Designing a minibinder against a DUF4440 protein

The target is a DUF4440 domain-containing protein from Micromonosporaceae.

Target sequence: MLLPRRGPERPSSAASCGALRKGPDMHDASPATLDDRVRAFLTTFSRDTDPAAVGETFADPFLLADATGARPVPRAAFLAALPGREHAFRDAGLGTPVLTRIDCQRLDETYVLARGDWDAPRTQGRKPVRLASSFLLHDDGDAFRVVLYLNHQGLPTA

Starting binder, the first baseline: SFYLQIIFEFQIYAYMAGDDELEELLEDYLRRVDDRADEYGLNEEDVEYIKDKLREAYEKRVRERQ

In silico complex, binder last:
């Protein structure tokens, strides 16, 4: 989920990965490490509204998906829409979304399927607005890039 | 939320649209709001608010092309 403002969230840390280097009886080091990397990646969206900082995290072009299918979009079109998205958050009285959950699955050596859930706080103690997005991430060993981006529109109320 | 997603999606495609496509894109998105209103529990005020925001995004894009 692309975010309009820097939030109060601290970055995810991969520092604990070193503690998982004990012996072959350590079973889930890779899934815990993957979770840390995905959380850190998705938390970047919570903090940065600078198009330059966000732009390198998407492929050019990438697939933008919805219920009717997926279509290639230039990265520039996505970046151009970010200020308008921040404006829409402010108009709706929403604060900076906070990442609340991730679900991720490595598909092969180079692809990860990830879902993030965020809460966008509202003023006056009202319930947050829930947001969710899914991503097909290309993993080159050092960094993720988004090759497919699906913004979930939520469940109907009726 | 439906509002945030539909506005953002419109803005992305509006950036890509040619001059003769932009107005048709707006009309398509206005129709989507009407078609999905009951599904998302939108009353008439909600619908008009979202439509007004789509029109604002359209007008901004028209100005940017000039």
């Amino acid at each position: 989920m692309l975010l309009p403002r820097r939030g109060p969230e601290r970055p995810s840390s991969a520092a604990s990965c070193g503690a998982l280097r004990k012996g072959p009886d350590m079973h889930d080091a890779s899934p815990a490490t993957l979770d840390d990397r995905v959380r850190a990646f998705l938390t970047t969206f919570s903090r940065d509204t600078d198009p330059a900082a966000v732009g390198e995290t998407f492929a050019d072009p990438f697939l933008l998906a919805d219920a009717t299918g997926a279509r290639p979009v230039p990265r520039a079109a996505f970046l151009a829409a970010l200020p308008g998205r921040e404006h829409a958050f402010r108009d709706a009285g929403l604060g900076t979304p906070v990442l609340t959950r991730i679900d991720c699955q490595r598909l092969d050596e180079t692809y990860v399927l990830a879902r993030g859930d965020w809460d966008a706080p509202r003023t006056q103690g009202r319930k947050p607005v829930r947001l969710a997005s899914s991503f097909l991430l290309h993993d080159d060993g050092d960094a993720f890039r988004v090759v497919l981006y699906l913004n979930h529109q939520g469940l109907p109320t009726a | 939320s439906f509002y945030l997603q539909i506005i953002f999606e419109f803005q992305i495609y509006a950036y890509m649209a040619g001059d003769d496509e932009l107005e048709e894109l707006l009309e398509d998105y206005l129709r989507r709001v009407d078609d999905r209103a009951d599904e998302y529990g939108l009353n008439e005020e909600d619908v008009e608010y979202i439509k007004d925001k789509l029109r604002e995004a359209y007008e901004k894009r028209v100005r940017e092309r000039q």

All structures and binding outcomes here are computed predictions, not laboratory measurements.

Problem 1. What does M16→L, in the binder's first helix, do to predicted affinity?

Solution. Predicted affinity decreases, so M16 stays. Methionine lies against target V73, P74 and A77. Leucine keeps the last two but misses V73, as does binder I12 in this mutant. The longer, unbranched chain probably reaches this nonpolar patch more easily.

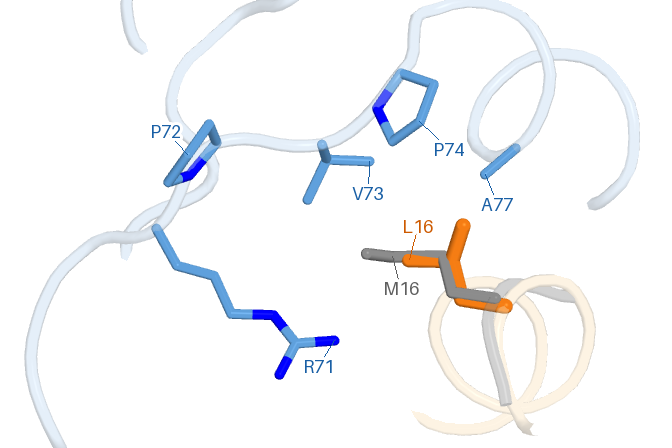
M16→L near target V73, P74 and A77, with the old side chain gray, the new one orange and target residues blue. Each close-up shows one of several predicted models, with close polar atoms joined by dashes; the description keeps to bonds found in a majority of the models.

Problem 2. How does the first-helix charge reversal E9→R fare?

Solution. Predicted affinity is about the same, and E9 is retained. Glutamate sits near the like-charged target D66. Arginine forms a salt bridge with D66, touches target L64, and hydrogen-bonds to target N151 and the A65 backbone. These favorable-looking contacts leave the lack of gain unexplained.

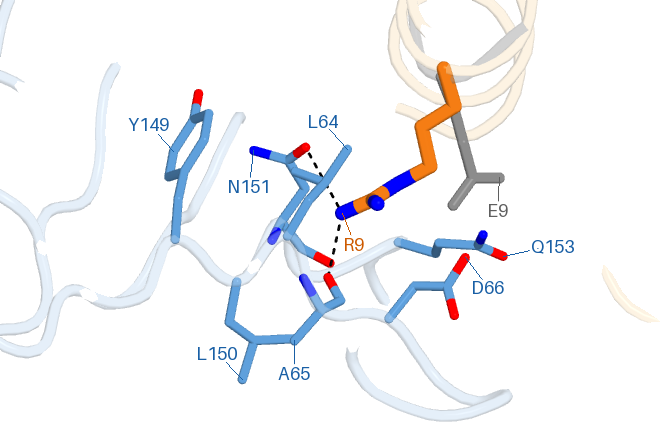
E9→R beside target L64, A65, D66 and N151.

Problem 3. What follows from combining F8→W and Y13→G in the first helix?

Solution. This mutant is expected to be a far weaker binder and is dropped. Binder F8 nestles among target F78, A81, L82 and R85, while binder Y13 touches target L64. The mutant cannot be placed reliably. Tryptophan may be too bulky, or glycine may destabilize the helix.

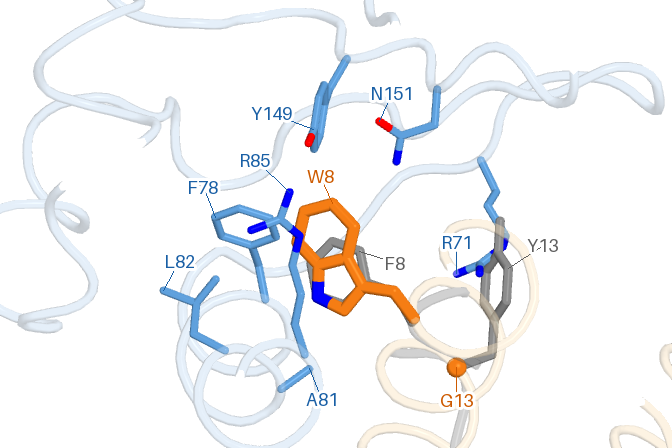
F8→W and Y13→G with target R71, F78, L82 and R85.

Problem 4. Does L4→F, early in the first helix, alter predicted binding?

Solution. Predicted affinity hardly moves, so L4 remains. Leucine contacts target A88, F89 and L94, and phenylalanine keeps these while adding A92. This hydrophobic patch seems to accept extra bulk without rewarding it.

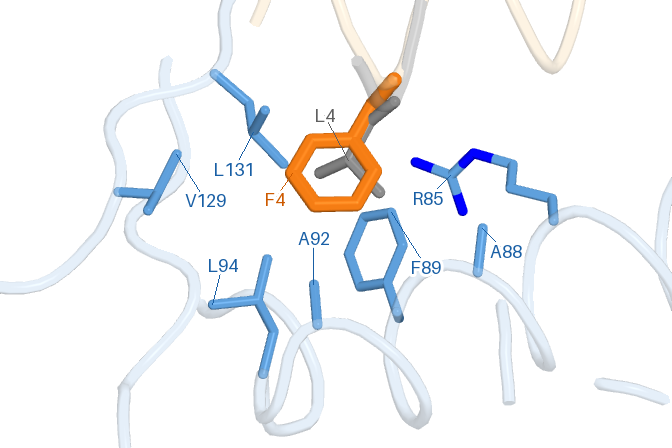
L4→F among target A88, F89, A92 and L94.

Problem 5. How does Q5→M in the first helix fare with K53→Q in the third?

Solution. Predicted affinity is much lower, and neither is kept. Methionine touches target L131 and N151 but cannot make glutamine's hydrogen bonds to target N151 and the H152 backbone. Binder Q53 loses lysine's salt bridge to target D91 and only grazes it. Either substitution could be responsible.

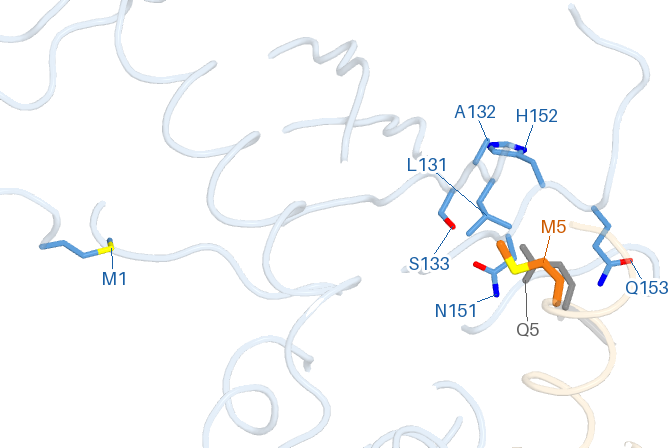
Q5→M near target L131, N151, H152 and Q153.

Problem 6. What is the effect of Y49→W in the third helix?

Solution. Predicted affinity increases, and W49 joins the baseline. Tyrosine hydrogen-bonds to the backbone of target D91, whereas tryptophan rests against D91 and neighboring A92. The broader ring's packing apparently outweighs the lost bond.

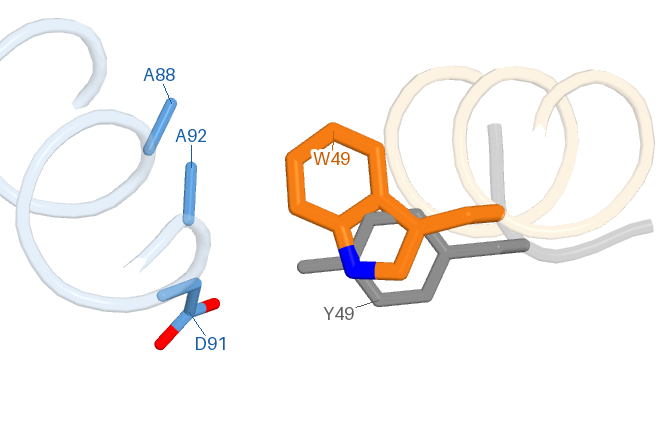
Y49→W beside target A88, D91 and A92.

Problem 7. What happens when L4→V and Q5→N shorten adjacent first-helix side chains?

Solution. The mutant is expected to be a weaker binder and is set aside. Valine keeps target F89 but loses A88 and L94. Binder Q5, which in this baseline touches target N151 and Q153 and bonds to the A132 backbone, gives way to an asparagine bonded to the target H152 backbone. Binder E9 and R32 also lose contact with target D66. Valine's shorter reach is a plausible cause, though not isolated.

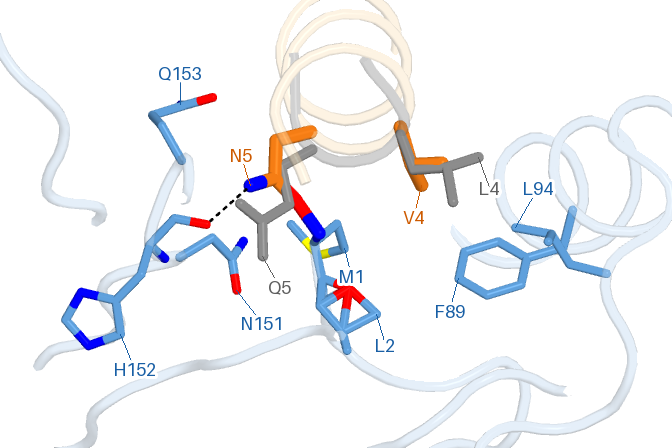
L4→V and Q5→N with target F89, L94, N151 and H152.

Problem 8. How does F8→Q fare alongside Y40→M in the second helix?

Solution. Predicted affinity decreases sharply, so the baseline stands. Binder F8 fills the pocket around target F78 and L82, and binder Y40 lies along target Q153 to P156. No dependable bound structure emerges for the mutant. Polar glutamine probably suits that pocket poorly, but Y40→M may contribute.

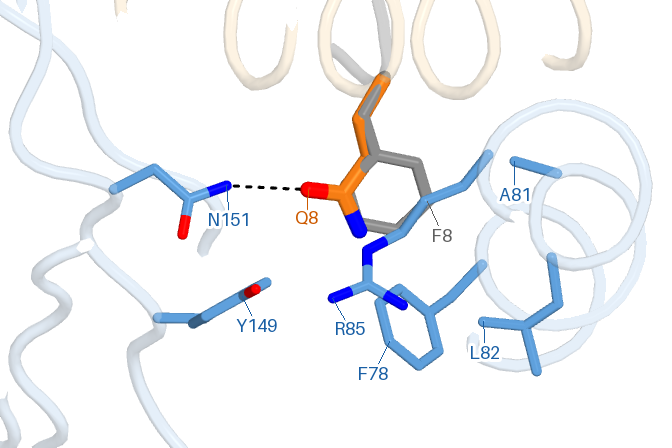
F8→Q among target F78, A81, L82 and R85.

Problem 9. What do F2→M and L4→G do at the start of the first helix?

Solution. A far weaker binder is expected, and both are discarded. Baseline F2 touches target Q153, and binder L4 covers target A88, F89 and L94. The mutant's placement is uncertain. Glycine offers that patch no side chain and favors helices poorly, making it the likelier culprit.

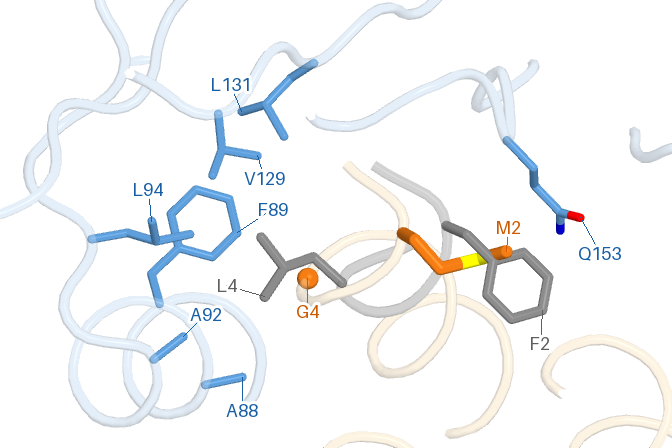
F2→M and L4→G with target A88, F89, L94 and Q153.

Problem 10. What does F8→M do on its own?

Solution. Predicted affinity is far lower, so F8 stays. Methionine keeps target R85 and reaches Y149 but gives up F78, A81 and L82. Binder Q11 also loses its hydrogen bond to the target R85 backbone. Hydrophobicity alone seems insufficient here: the pocket appears to favor the phenyl ring's shape.

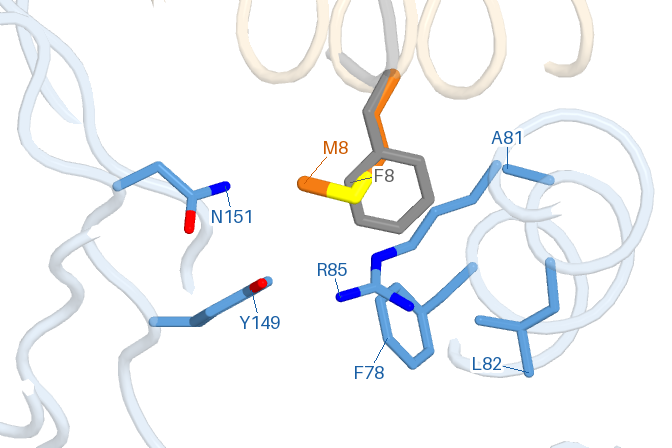
F8→M near target F78, L82, R85 and Y149.

Problem 11. How does the first-helix pair I7→M and Y15→E compare with the baseline?

Solution. The mutant is expected to be a stronger binder, and both substitutions carry forward. Binder position 7 only skims target A88 either way. Glutamate keeps tyrosine's contacts with target A77 and A80 but loses A76. Binder Y3 gains packing against target A88 and A92 and a hydrogen bond to the A88 backbone, while some contacts elsewhere disappear. The contacts do not clearly explain the gain.

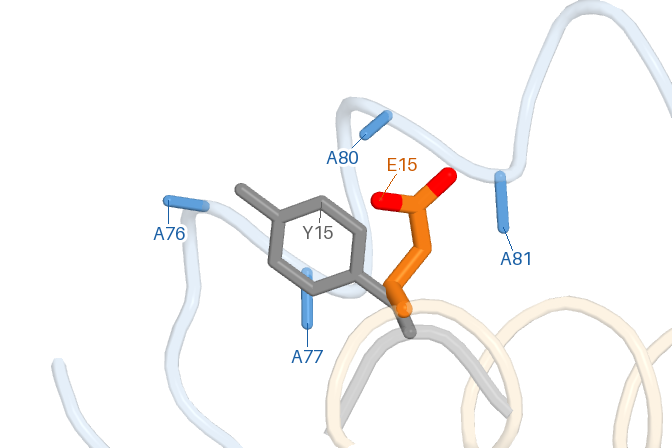
Y15→E beside target A76, A77 and A80.

Problem 12. What results from E15→L together with K53→Q?

Solution. Predicted affinity is lower, and neither is adopted. Leucine keeps target A80 and exchanges A77 for A81. Glutamine again loses the salt bridge and most contact with target D91, and binder Y3 loses its hydrogen bond. Two setbacks now cast suspicion on K53→Q, although neither tests it alone.

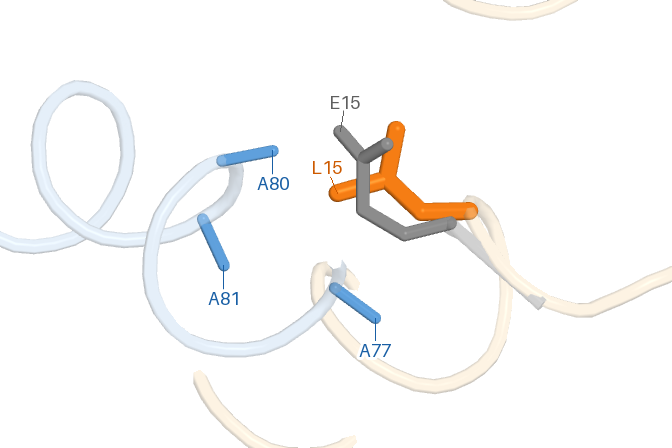
E15→L beside target A77, A80 and A81.

Problem 13. Does S1→N, at the binder's N-terminus, make a difference?

Solution. Predicted affinity is essentially unchanged, so S1 remains. Serine only brushes target L131, H152 and Q153. With asparagine, the binder's backbone hydrogen-bonds to that of target H152. A bond at a flexible chain end may be worth little.

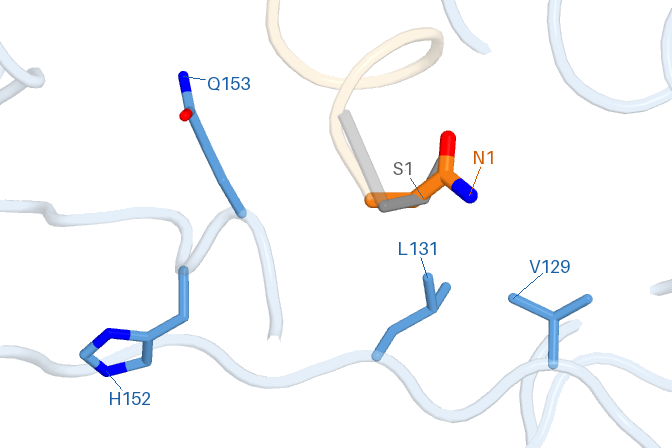
S1→N near target L131, H152 and Q153.

Problem 14. How does Q5→N fare when paired with Q11→L in the same helix?

Solution. Predicted affinity is higher, making this the new baseline. Asparagine keeps target Q153 and bonds to the backbone of target H152 in place of N151. Leucine stays against target G84 but gives up glutamine's bonds to the G84 and R85 backbone, while binder M7 settles onto target A88. Neither substitution earns sole credit, but N5 is evidently acceptable, which points toward L4→V in Problem 7.

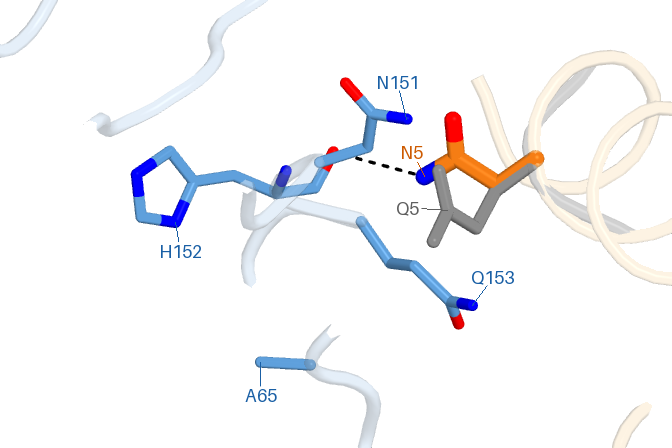
Q5→N with target N151, H152 and Q153.

Problem 15. What comes of combining L4→I and K53→M?

Solution. Predicted affinity stays about level, and the baseline is retained. Isoleucine holds target A88, F89 and L94 but misses L131, which leucine now reaches. Methionine still lies against target D91, without a salt bridge. Packing by a long side chain may therefore matter more than charge at binder position 53.

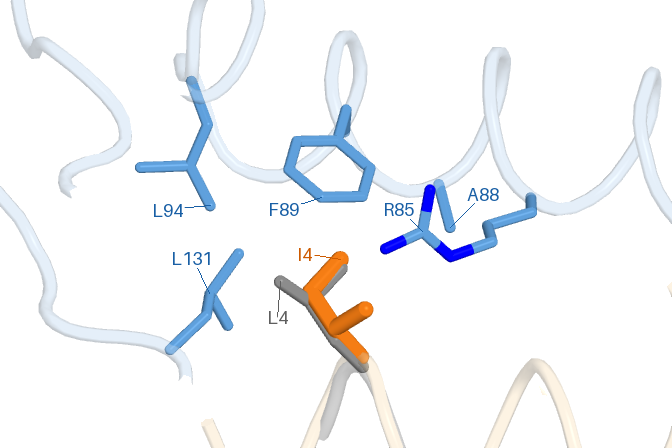
L4→I among target A88, F89, L94 and L131.

Problem 16. What is the effect of F2→Y with the second-helix substitution E39→L?

Solution. The mutant is expected to bind about as well, and neither substitution is kept. Either ring at binder position 2 scarcely meets target Q153. With leucine, binder position 39 loses its backbone hydrogen bond to target T157, suggesting that this bond contributes little.

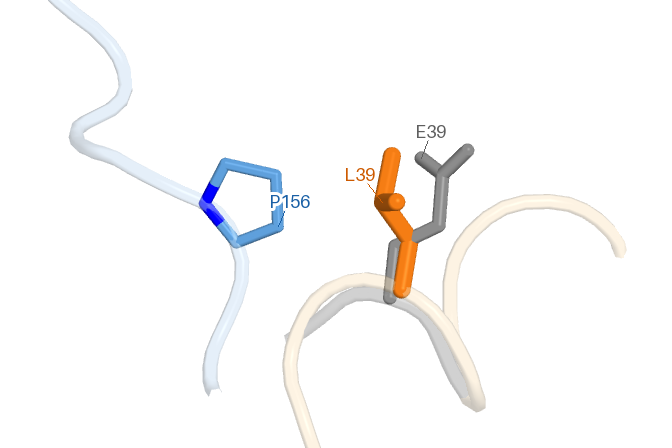
E39→L near target P156.

Problem 17. How do Y3→M in the first helix and W49→F in the third fare together?

Solution. Predicted affinity decreases, so Y3 and W49 stay. Tyrosine covers target A88 and A92, and tryptophan covers target D91 and A92. Neither replacement holds a lasting contact, and binder L4 and M7 lose target L131 and A88, respectively. The larger rings probably span the gap better, though their contributions are not separated.

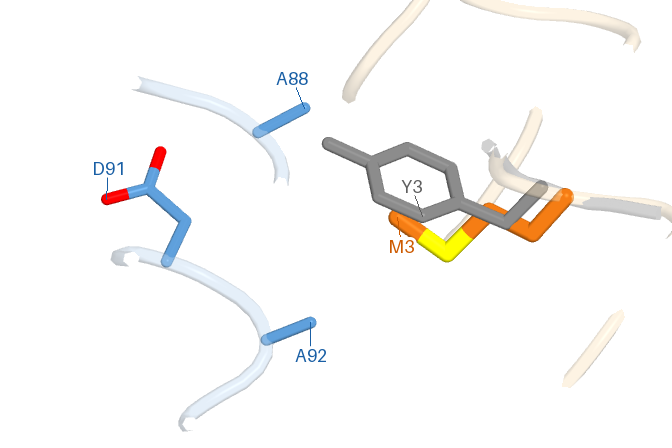
Y3→M beside target A88, D91 and A92.

The best design overall is the mutant from Problem 14, carrying Q5→N, I7→M, Q11→L, Y15→E and Y49→W. Its interface is modelled with confidence, and its predicted affinity is far higher than the starting binder's.

Final sequence: SFYLNIMFEFLIYAEMAGDDELEELLEDYLRRVDDRADEYGLNEEDVEWIKDKLREAYEKRVRERQ

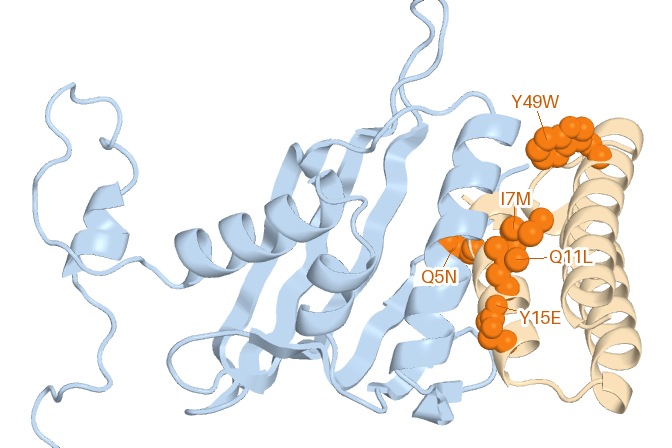
The final complex, with the target pale blue, the binder pale orange and side chains that differ from the start as orange spheres.

The predictions favor a binder whose first helix presents a mostly nonpolar face. The clearest preference is phenylalanine at binder position 8, among target F78, A81, L82 and R85. Binder position 4 suits leucine, isoleucine or phenylalanine against target F89 and L94, and binder position 16 prefers methionine to leucine beside target V73. Tryptophan at binder position 49, probably helped by tyrosine at 3, covers the surface around target A92. With less certainty, binder position 5 suits an amide that can bond to the target backbone near H152, and binder position 53 a long side chain reaching target D91. Binder M7, L11 and E15 are worth retaining, though each is supported only as part of a pair.

The predictions argue against replacing binder F8 and, from paired substitutions only, against small residues at 4, glycine in the first helix, methionine at 5, glutamine at 53 and smaller side chains at 3 and 49. An added salt bridge to target D66 or a hydrogen bond at the binder's N-terminus brings no clear predicted gain.